The target is a bacterial isopropylmalate/homocitrate/citramalate synthase, possibly a single domain of it.

Target sequence: MTSDGTRSPMQGHSQFHGPDWTPQRVAFHQNLEEFADRVGLIVGLQSNGKVSQEKAFEQIKDMWKSLKVSRNDLLH

Starting nanobody, numbered sequentially: QVQLVETGGGLVQPGGSLRLSCAASGFDISEYINGWARQVPGKGLEWVSYIFKNGRTLYQDSVKGRFTISRDNAKSTVYLQMNSLKPEDTAVYYCATVEDNLASNTFKISWGQGTQVTVSS

Predicted structure:
Amino acid sequence: MTSDGTRSPMQGHSQFHGPDWTPQRVAFHQNLEEFADRVGLIVGLQSNGKVSQEKAFEQIKDMWKSLKVSRNDLLH
Amino acid sequence: QVQLVETGGGLVQPGGSLRLSCAASGFDISEYINGWARQVPGKGLEWVSYIFKNGRTLYQDSVKGRFTISRDNAKSTVYLQMNSLKPEDTAVYYCATVEDNLASNTFKISWGQGTQVTVSS
Repeated sequence: MTSDGTRSPMQGHSQFHGPDWTPQRVAFHQNLEEFADRVGLIVGLQSNGKVSQEKAFEQIKDMWKSLKVSRNDLLH
Repeated sequence: QVQLVETGGGLVQPGGSLRLSCAASGFDISEYINGWARQVPGKGLEWVSYIFKNGRTLYQDSVKGRFTISRDNAKSTVYLQMNSLKPEDTAVYYCATVEDNLASNTFKISWGQGTQVTVSS
């Protein structure tokens, strides 16, 4: 079994104009939205003094690493 | 355990309307991307619509303006309102959840069993 066995034929490219919205691409879009939301939270924590600027940078860097893994898993 | 059950399919005349329901159990639907796909006889599955965690929606071009995806988190139910139905909308309609977690890099699709929609004179 090369996958979870519930894979949809919509995993391939669509013949629609514009972006191909496979479930993988939809999931990656959601990951981009979550990344943006979490960066906003980290900035808010930093401006309220809950997190130092160095710590905020480290947290964003860690999230970027996760997003890179997500890109490799979902878009390639 | 994720369970998805579609209802609301049936036979309808062209120009008619149907509302599909997808009852979910075993999980909080607001934590997932929810969607609908359809299987046209002799063709593969094609996506129809998605609703993202924040409520944004996405539609296949052929259904834009006619179909509306929505959800009621309190009832754990996802809906597809289908208006101005055409014979080419005839298909088995499946609801789906797309699990995605950026921190753990998980990805999984769960499917319902399907409901038949037939648009015919």

All structures and outcomes here are computed predictions, not laboratory measurements.

## Variant 1

Problem: What does K53→D do in the binder's CDR2?

Solution: Predicted affinity falls sharply. K53 packs against target Q30 and hydrogen-bonds to it through the backbone, whereas the variant cannot be placed reliably. Aspartate may be repelled by the target's nearby E33 and E34.

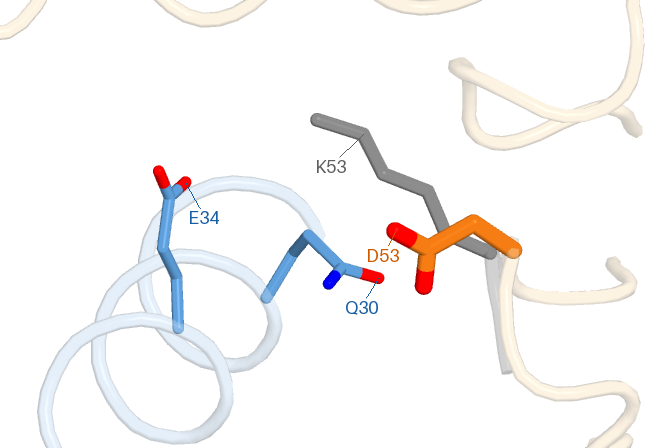
K53→D on the baseline pose near Q30 and E34, with the old side chain gray, the new one orange and target residues blue. Each close-up shows one of several predicted models, with close polar atoms joined by dashes; the text goes by what most predictions agree on, which may be fewer bonds.

## Variant 2

Problem: How do F52→E and L58→G in CDR2 fare together?

Solution: They are predicted to weaken binding. F52 lies against target V26 and H29, and L58 against target W21. The new pose is uncertain, but both changes remove hydrophobic surface, a plausible cost.

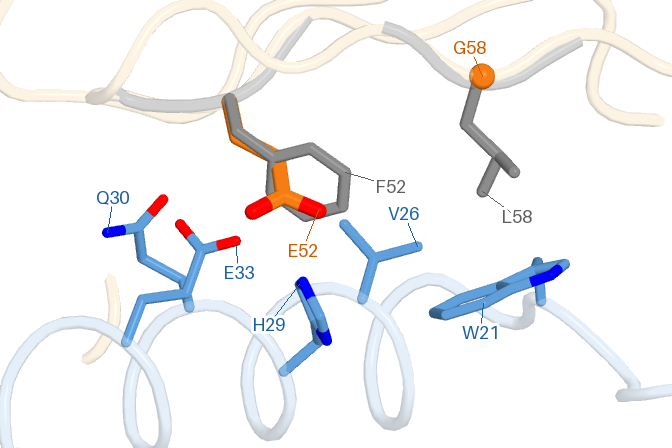
F52→E and L58→G on the baseline pose, with target W21, V26, H29, Q30 and E33.

## Variant 3

Problem: What about F52→H with L58→Y?

Solution: Predicted affinity holds steady, so the baseline stays. H52 trades target V26 and H29 for Q30, while Y58 leaves W21 for H29 and E33. Both hydrogen-bond to E33, and binder N54 stops doing so. Gains and losses appear to cancel.

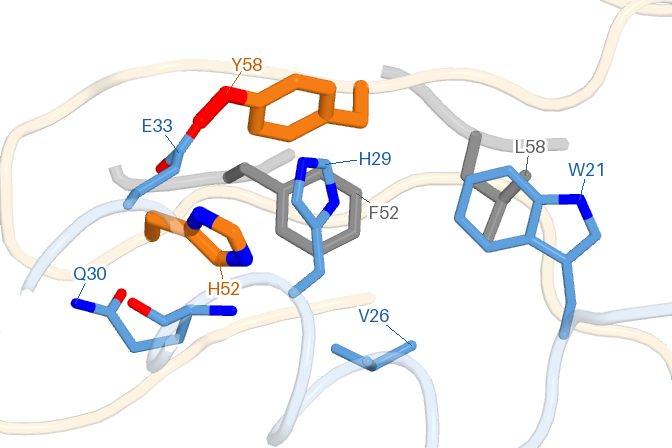
F52→H and L58→Y beside target W21, V26, H29, Q30 and E33.

## Variant 4

Problem: What follows from V98→D and L102→S in CDR3?

Solution: The modelled interface deteriorates severely, leaving no dependable pose. V98 only grazes target P23 and A27, but L102 nestles against target N31, F35, S66 and L67. Either the added charge or the lost nonpolar bulk could be responsible.

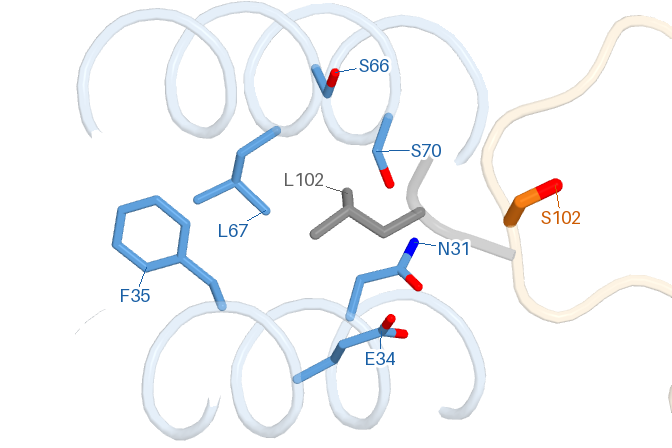
L102→S on the baseline pose, with target N31, E34, F35, S66, L67 and S70.

## Variant 5

Problem: How does A103→L in CDR3 affect the design?

Solution: It is predicted to strengthen binding and becomes the baseline. Alanine brushes target R38, and leucine brushes both R38 and S66. The pose shifts, bringing binder F52 against target Q30. That adjustment may matter more than leucine's own light contacts.

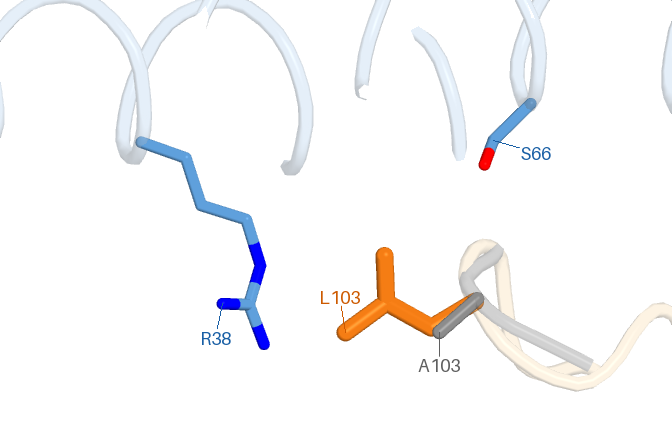
A103→L beside target R38 and S66.

## Variant 6

Problem: What happens with Y50→F and L58→W in CDR2?

Solution: The pair is expected to reduce affinity, and its placement is uncertain. Y50 packs on target V26 and hydrogen-bonds to the backbone of target W21, a residue L58 also touches. Phenylalanine lacks the bonding hydroxyl, and tryptophan may crowd the site.

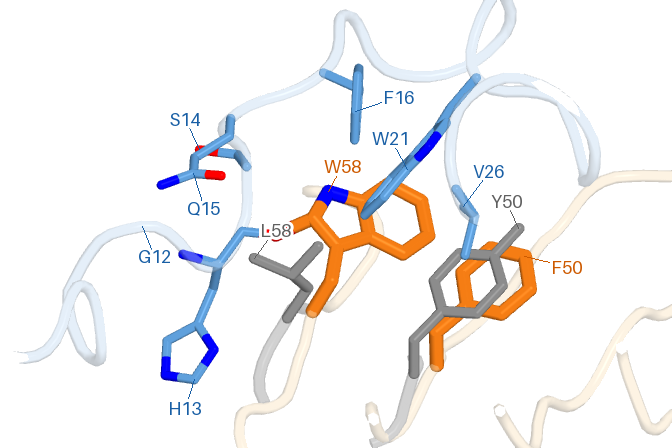
Y50→F and L58→W with target G12 to F16, W21 and V26.

## Variant 7

Problem: How does CDR2 respond to Y50→R and Y59→R?

Solution: Predicted affinity drops steeply, with no convincing pose. Y59 has no lasting target contact, so suspicion falls on Y50: flexible, charged arginine may poorly replace its ring against target V26 and its bond to W21.

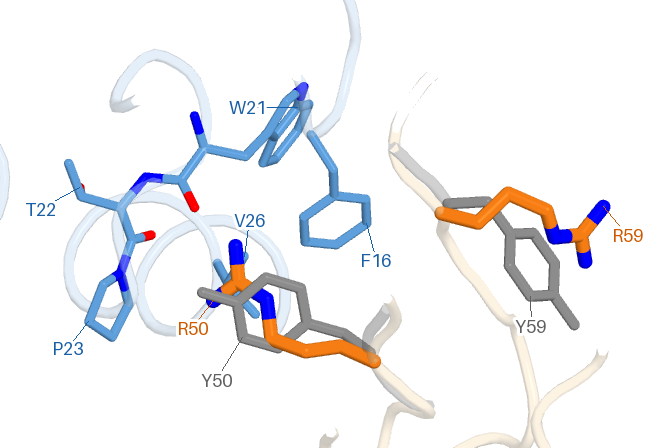
Y50→R and Y59→R on the baseline pose, with target F16, W21, T22, P23 and V26.

## Variant 8

Problem: What comes of I33→L in CDR1 with L102→I in CDR3?

Solution: The modelled interface deteriorates, and the pose becomes unclear. I33 fits against target V26 and Q30, and L102 against target N31, E34, F35, S66 and L67. Both swaps preserve size and hydrophobicity, so branching may matter at one or both sites.

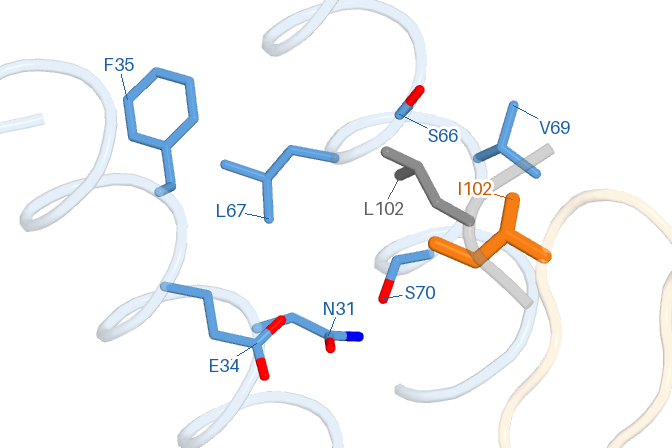
L102→I beside target N31, E34, F35, S66, L67, V69 and S70.

## Variant 9

Problem: What is the effect of D100→H and F107→N in CDR3?

Solution: They are predicted to weaken binding. D100 touches target A27 and hydrogen-bonds to N31, while F107 covers target P23, Q24, A27 and L74. No reliable pose emerges, but asparagine seems ill-suited to that largely nonpolar patch, and histidine may disturb the bond.

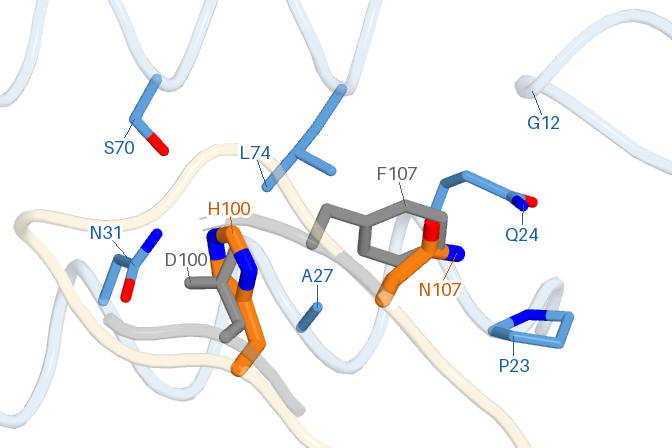
D100→H and F107→N with target G12, P23, Q24, A27, N31, S70 and L74.

## Variant 10

Problem: How do Y50→D and Y59→F in CDR2 compare with the baseline?

Solution: They are expected to reduce affinity greatly, and the pose is unresolved. Short, charged aspartate probably cannot reproduce Y50's packing on target V26 or its bond to the W21 backbone. Y59 has no steady contact to lose.

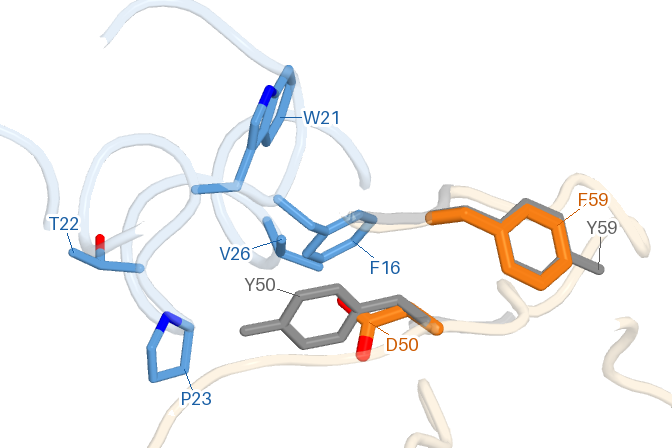
Y50→D and Y59→F on the baseline pose, with target F16, W21, T22, P23 and V26.

## Variant 11

Problem: What do I33→S in CDR1 and F107→L in CDR3 do?

Solution: Predicted affinity falls sharply, without a trustworthy pose. Both changes shrink side chains that pack on the target, I33 on V26 and Q30, and F107 on P23, Q24, A27 and L74. Either could leave a gap.

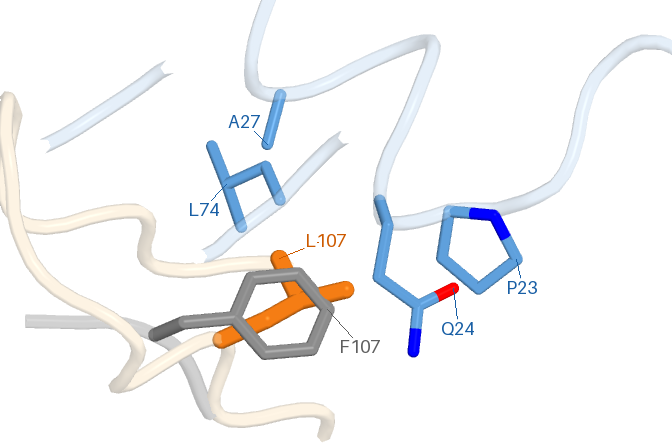
F107→L on the baseline pose, with target P23, Q24, A27 and L74.

## Variant 12

Problem: What results from Y59→P in CDR2?

Solution: The modelled interface is about as good as before, and the baseline stands. Neither residue steadily touches the target. This tolerance suggests, without proving, that Y50 drives the losses in variants 7 and 10.

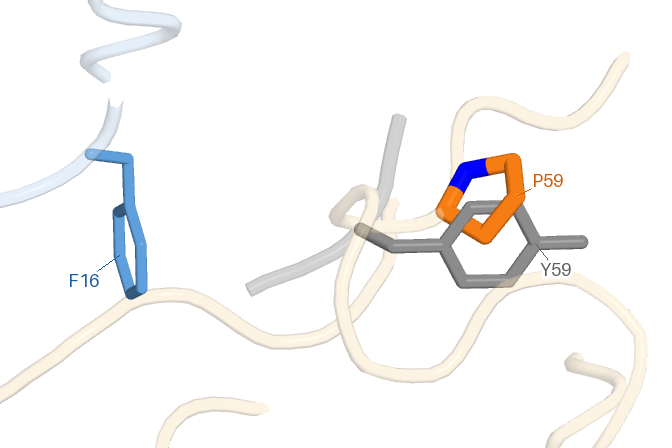
Y59→P with target F16.

## Variant 13

Problem: How does L58→I in CDR2 fare?

Solution: Predicted affinity is essentially unchanged, so the change is not kept. Isoleucine packs on target W21 as leucine does. A shift in pose brings binder W111 against target P9 and M10, with no evident benefit.

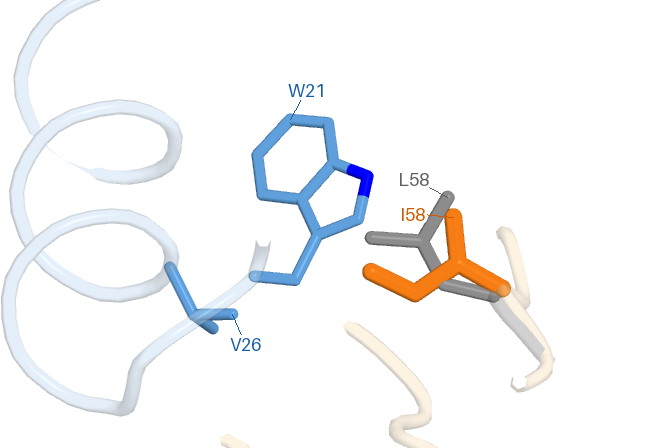
L58→I near target W21 and V26, with the old binder laid onto the new pose.

## Variant 14

Problem: What happens when F52→L in CDR2 accompanies L102→F in CDR3?

Solution: Predicted affinity rises, and both changes enter the baseline. L52 keeps target Q30 but loses V26 and H29. F102 retains target N31, F35, S66 and L67, though not E34. As the pose shifts, binder I33 reaches target A27, binder L58 reaches V26, and D100 loses its bond to N31. The larger ring at 102 may fill its site better, but neither change is tested alone.

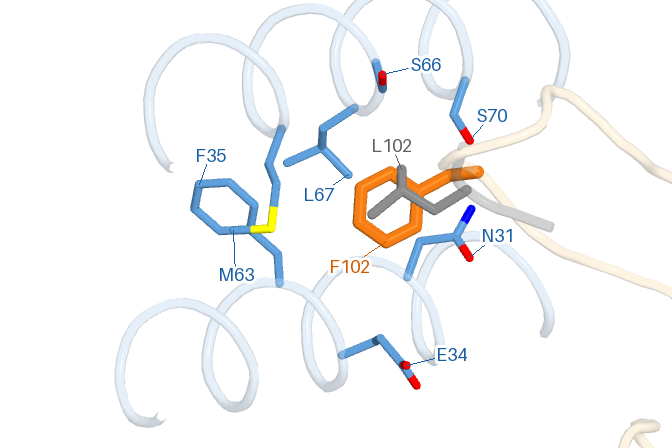
L102→F near target N31, E34, F35, M63, S66, L67 and S70, with the old binder laid onto the new pose.

## Variant 15

Problem: What does F107→M do in CDR3?

Solution: It is predicted to weaken binding drastically. Methionine keeps target P23 and Q24 but loses A27 and L74, and binder L52 slips off Q30. A restored bond from binder D100 to N31 and added packing of binder R56 on E33 do not compensate. This patch seems to need a broad ring, beyond mere hydrophobicity.

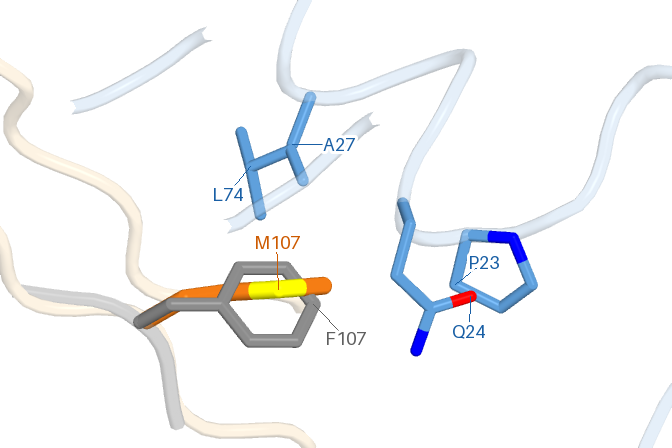
F107→M beside target P23, Q24, A27 and L74.

## Variant 16

Problem: What follows from L52→F in CDR2 with D100→T in CDR3?

Solution: The modelled interface improves, making this the baseline. The restored F52 regains target V26 and H29. Where D100 packs only on target A27, T100 adds Q30 and N31 and hydrogen-bonds to N31. The pose shifts and binder F102 gains target M63, while binder I33, Y50 and L58 lose A27, P23 and V26, respectively. Threonine plausibly suits this site by offering both a methyl and a hydroxyl, though the credit cannot be divided.

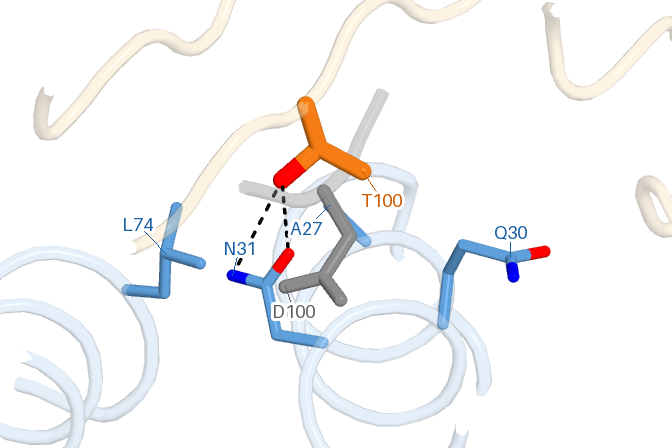
D100→T beside target A27, Q30, N31 and L74.

## Variant 17

Problem: How do K53→L in CDR2 and F102→N in CDR3 affect the design?

Solution: They are expected to reduce affinity severely. L53 preserves the packing and backbone bond with target Q30. N102 keeps target N31, S66 and L67 but loses E34, F35, R38 and M63. In the shifted pose, binder F52 leaves Q30 and N54 loses its bond to E33. Removing the ring is the likelier cause, although lysine's charge may also count.

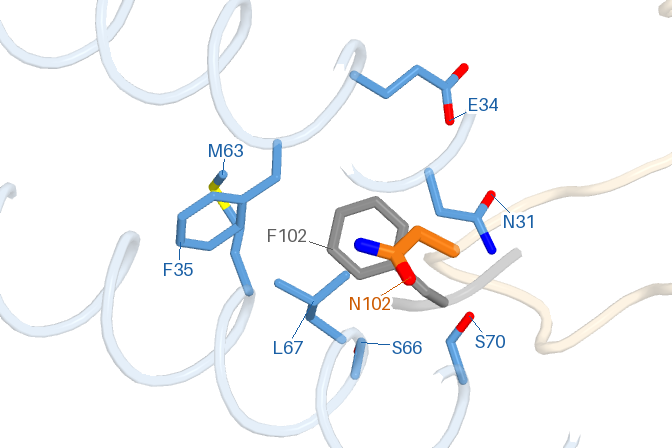
F102→N beside target N31, E34, F35, M63, S66, L67 and S70.

## The best design

Variant 16 is best overall, differing from the start by D100→T, L102→F and A103→L. Its predicted binding is far stronger, with moderate confidence in the modelled interface.

Final sequence: QVQLVETGGGLVQPGGSLRLSCAASGFDISEYINGWARQVPGKGLEWVSYIFKNGRTLYQDSVKGRFTISRDNAKSTVYLQMNSLKPEDTAVYYCATVETNFLSNTFKISWGQGTQVTVSS

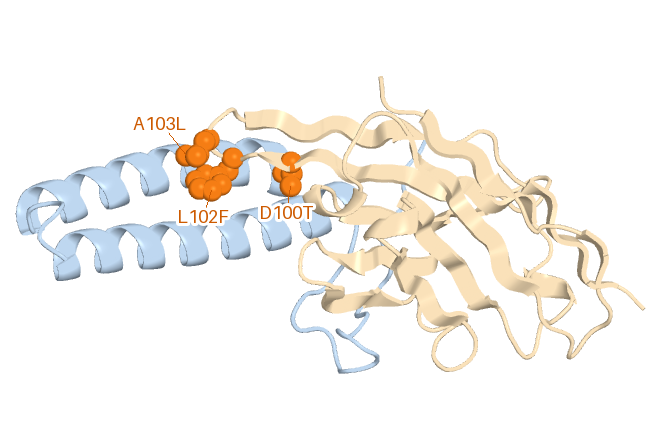
The final complex, with the target pale blue, the binder pale orange and side chains that differ from the start as orange spheres.

## What the target wants

The predictions favor large hydrophobic residues in the binder's CDR3: F107 over target P23, Q24, A27 and L74, and F102 against the surface around target F35, M63 and L67. The evidence is most direct at 107, where methionine alone is very costly. Nearby, they favor leucine over alanine at 103, beside target R38, and accommodate a small hydrogen-bonding threonine at 100, facing target N31.

In the other loops, the favored design keeps I33 and F52 on target V26 and Q30, Y50 with its hydroxyl available to the W21 backbone, and a branched nonpolar residue at 58. Binder N54 and R56 meet target E33 with a hydrogen bond and a salt bridge, though neither is varied. Position 59 appears permissive.

The predictions disfavor aspartate at 53 and, mostly on evidence from paired changes, replacing Y50 or putting small polar residues at 33, 102 or 107.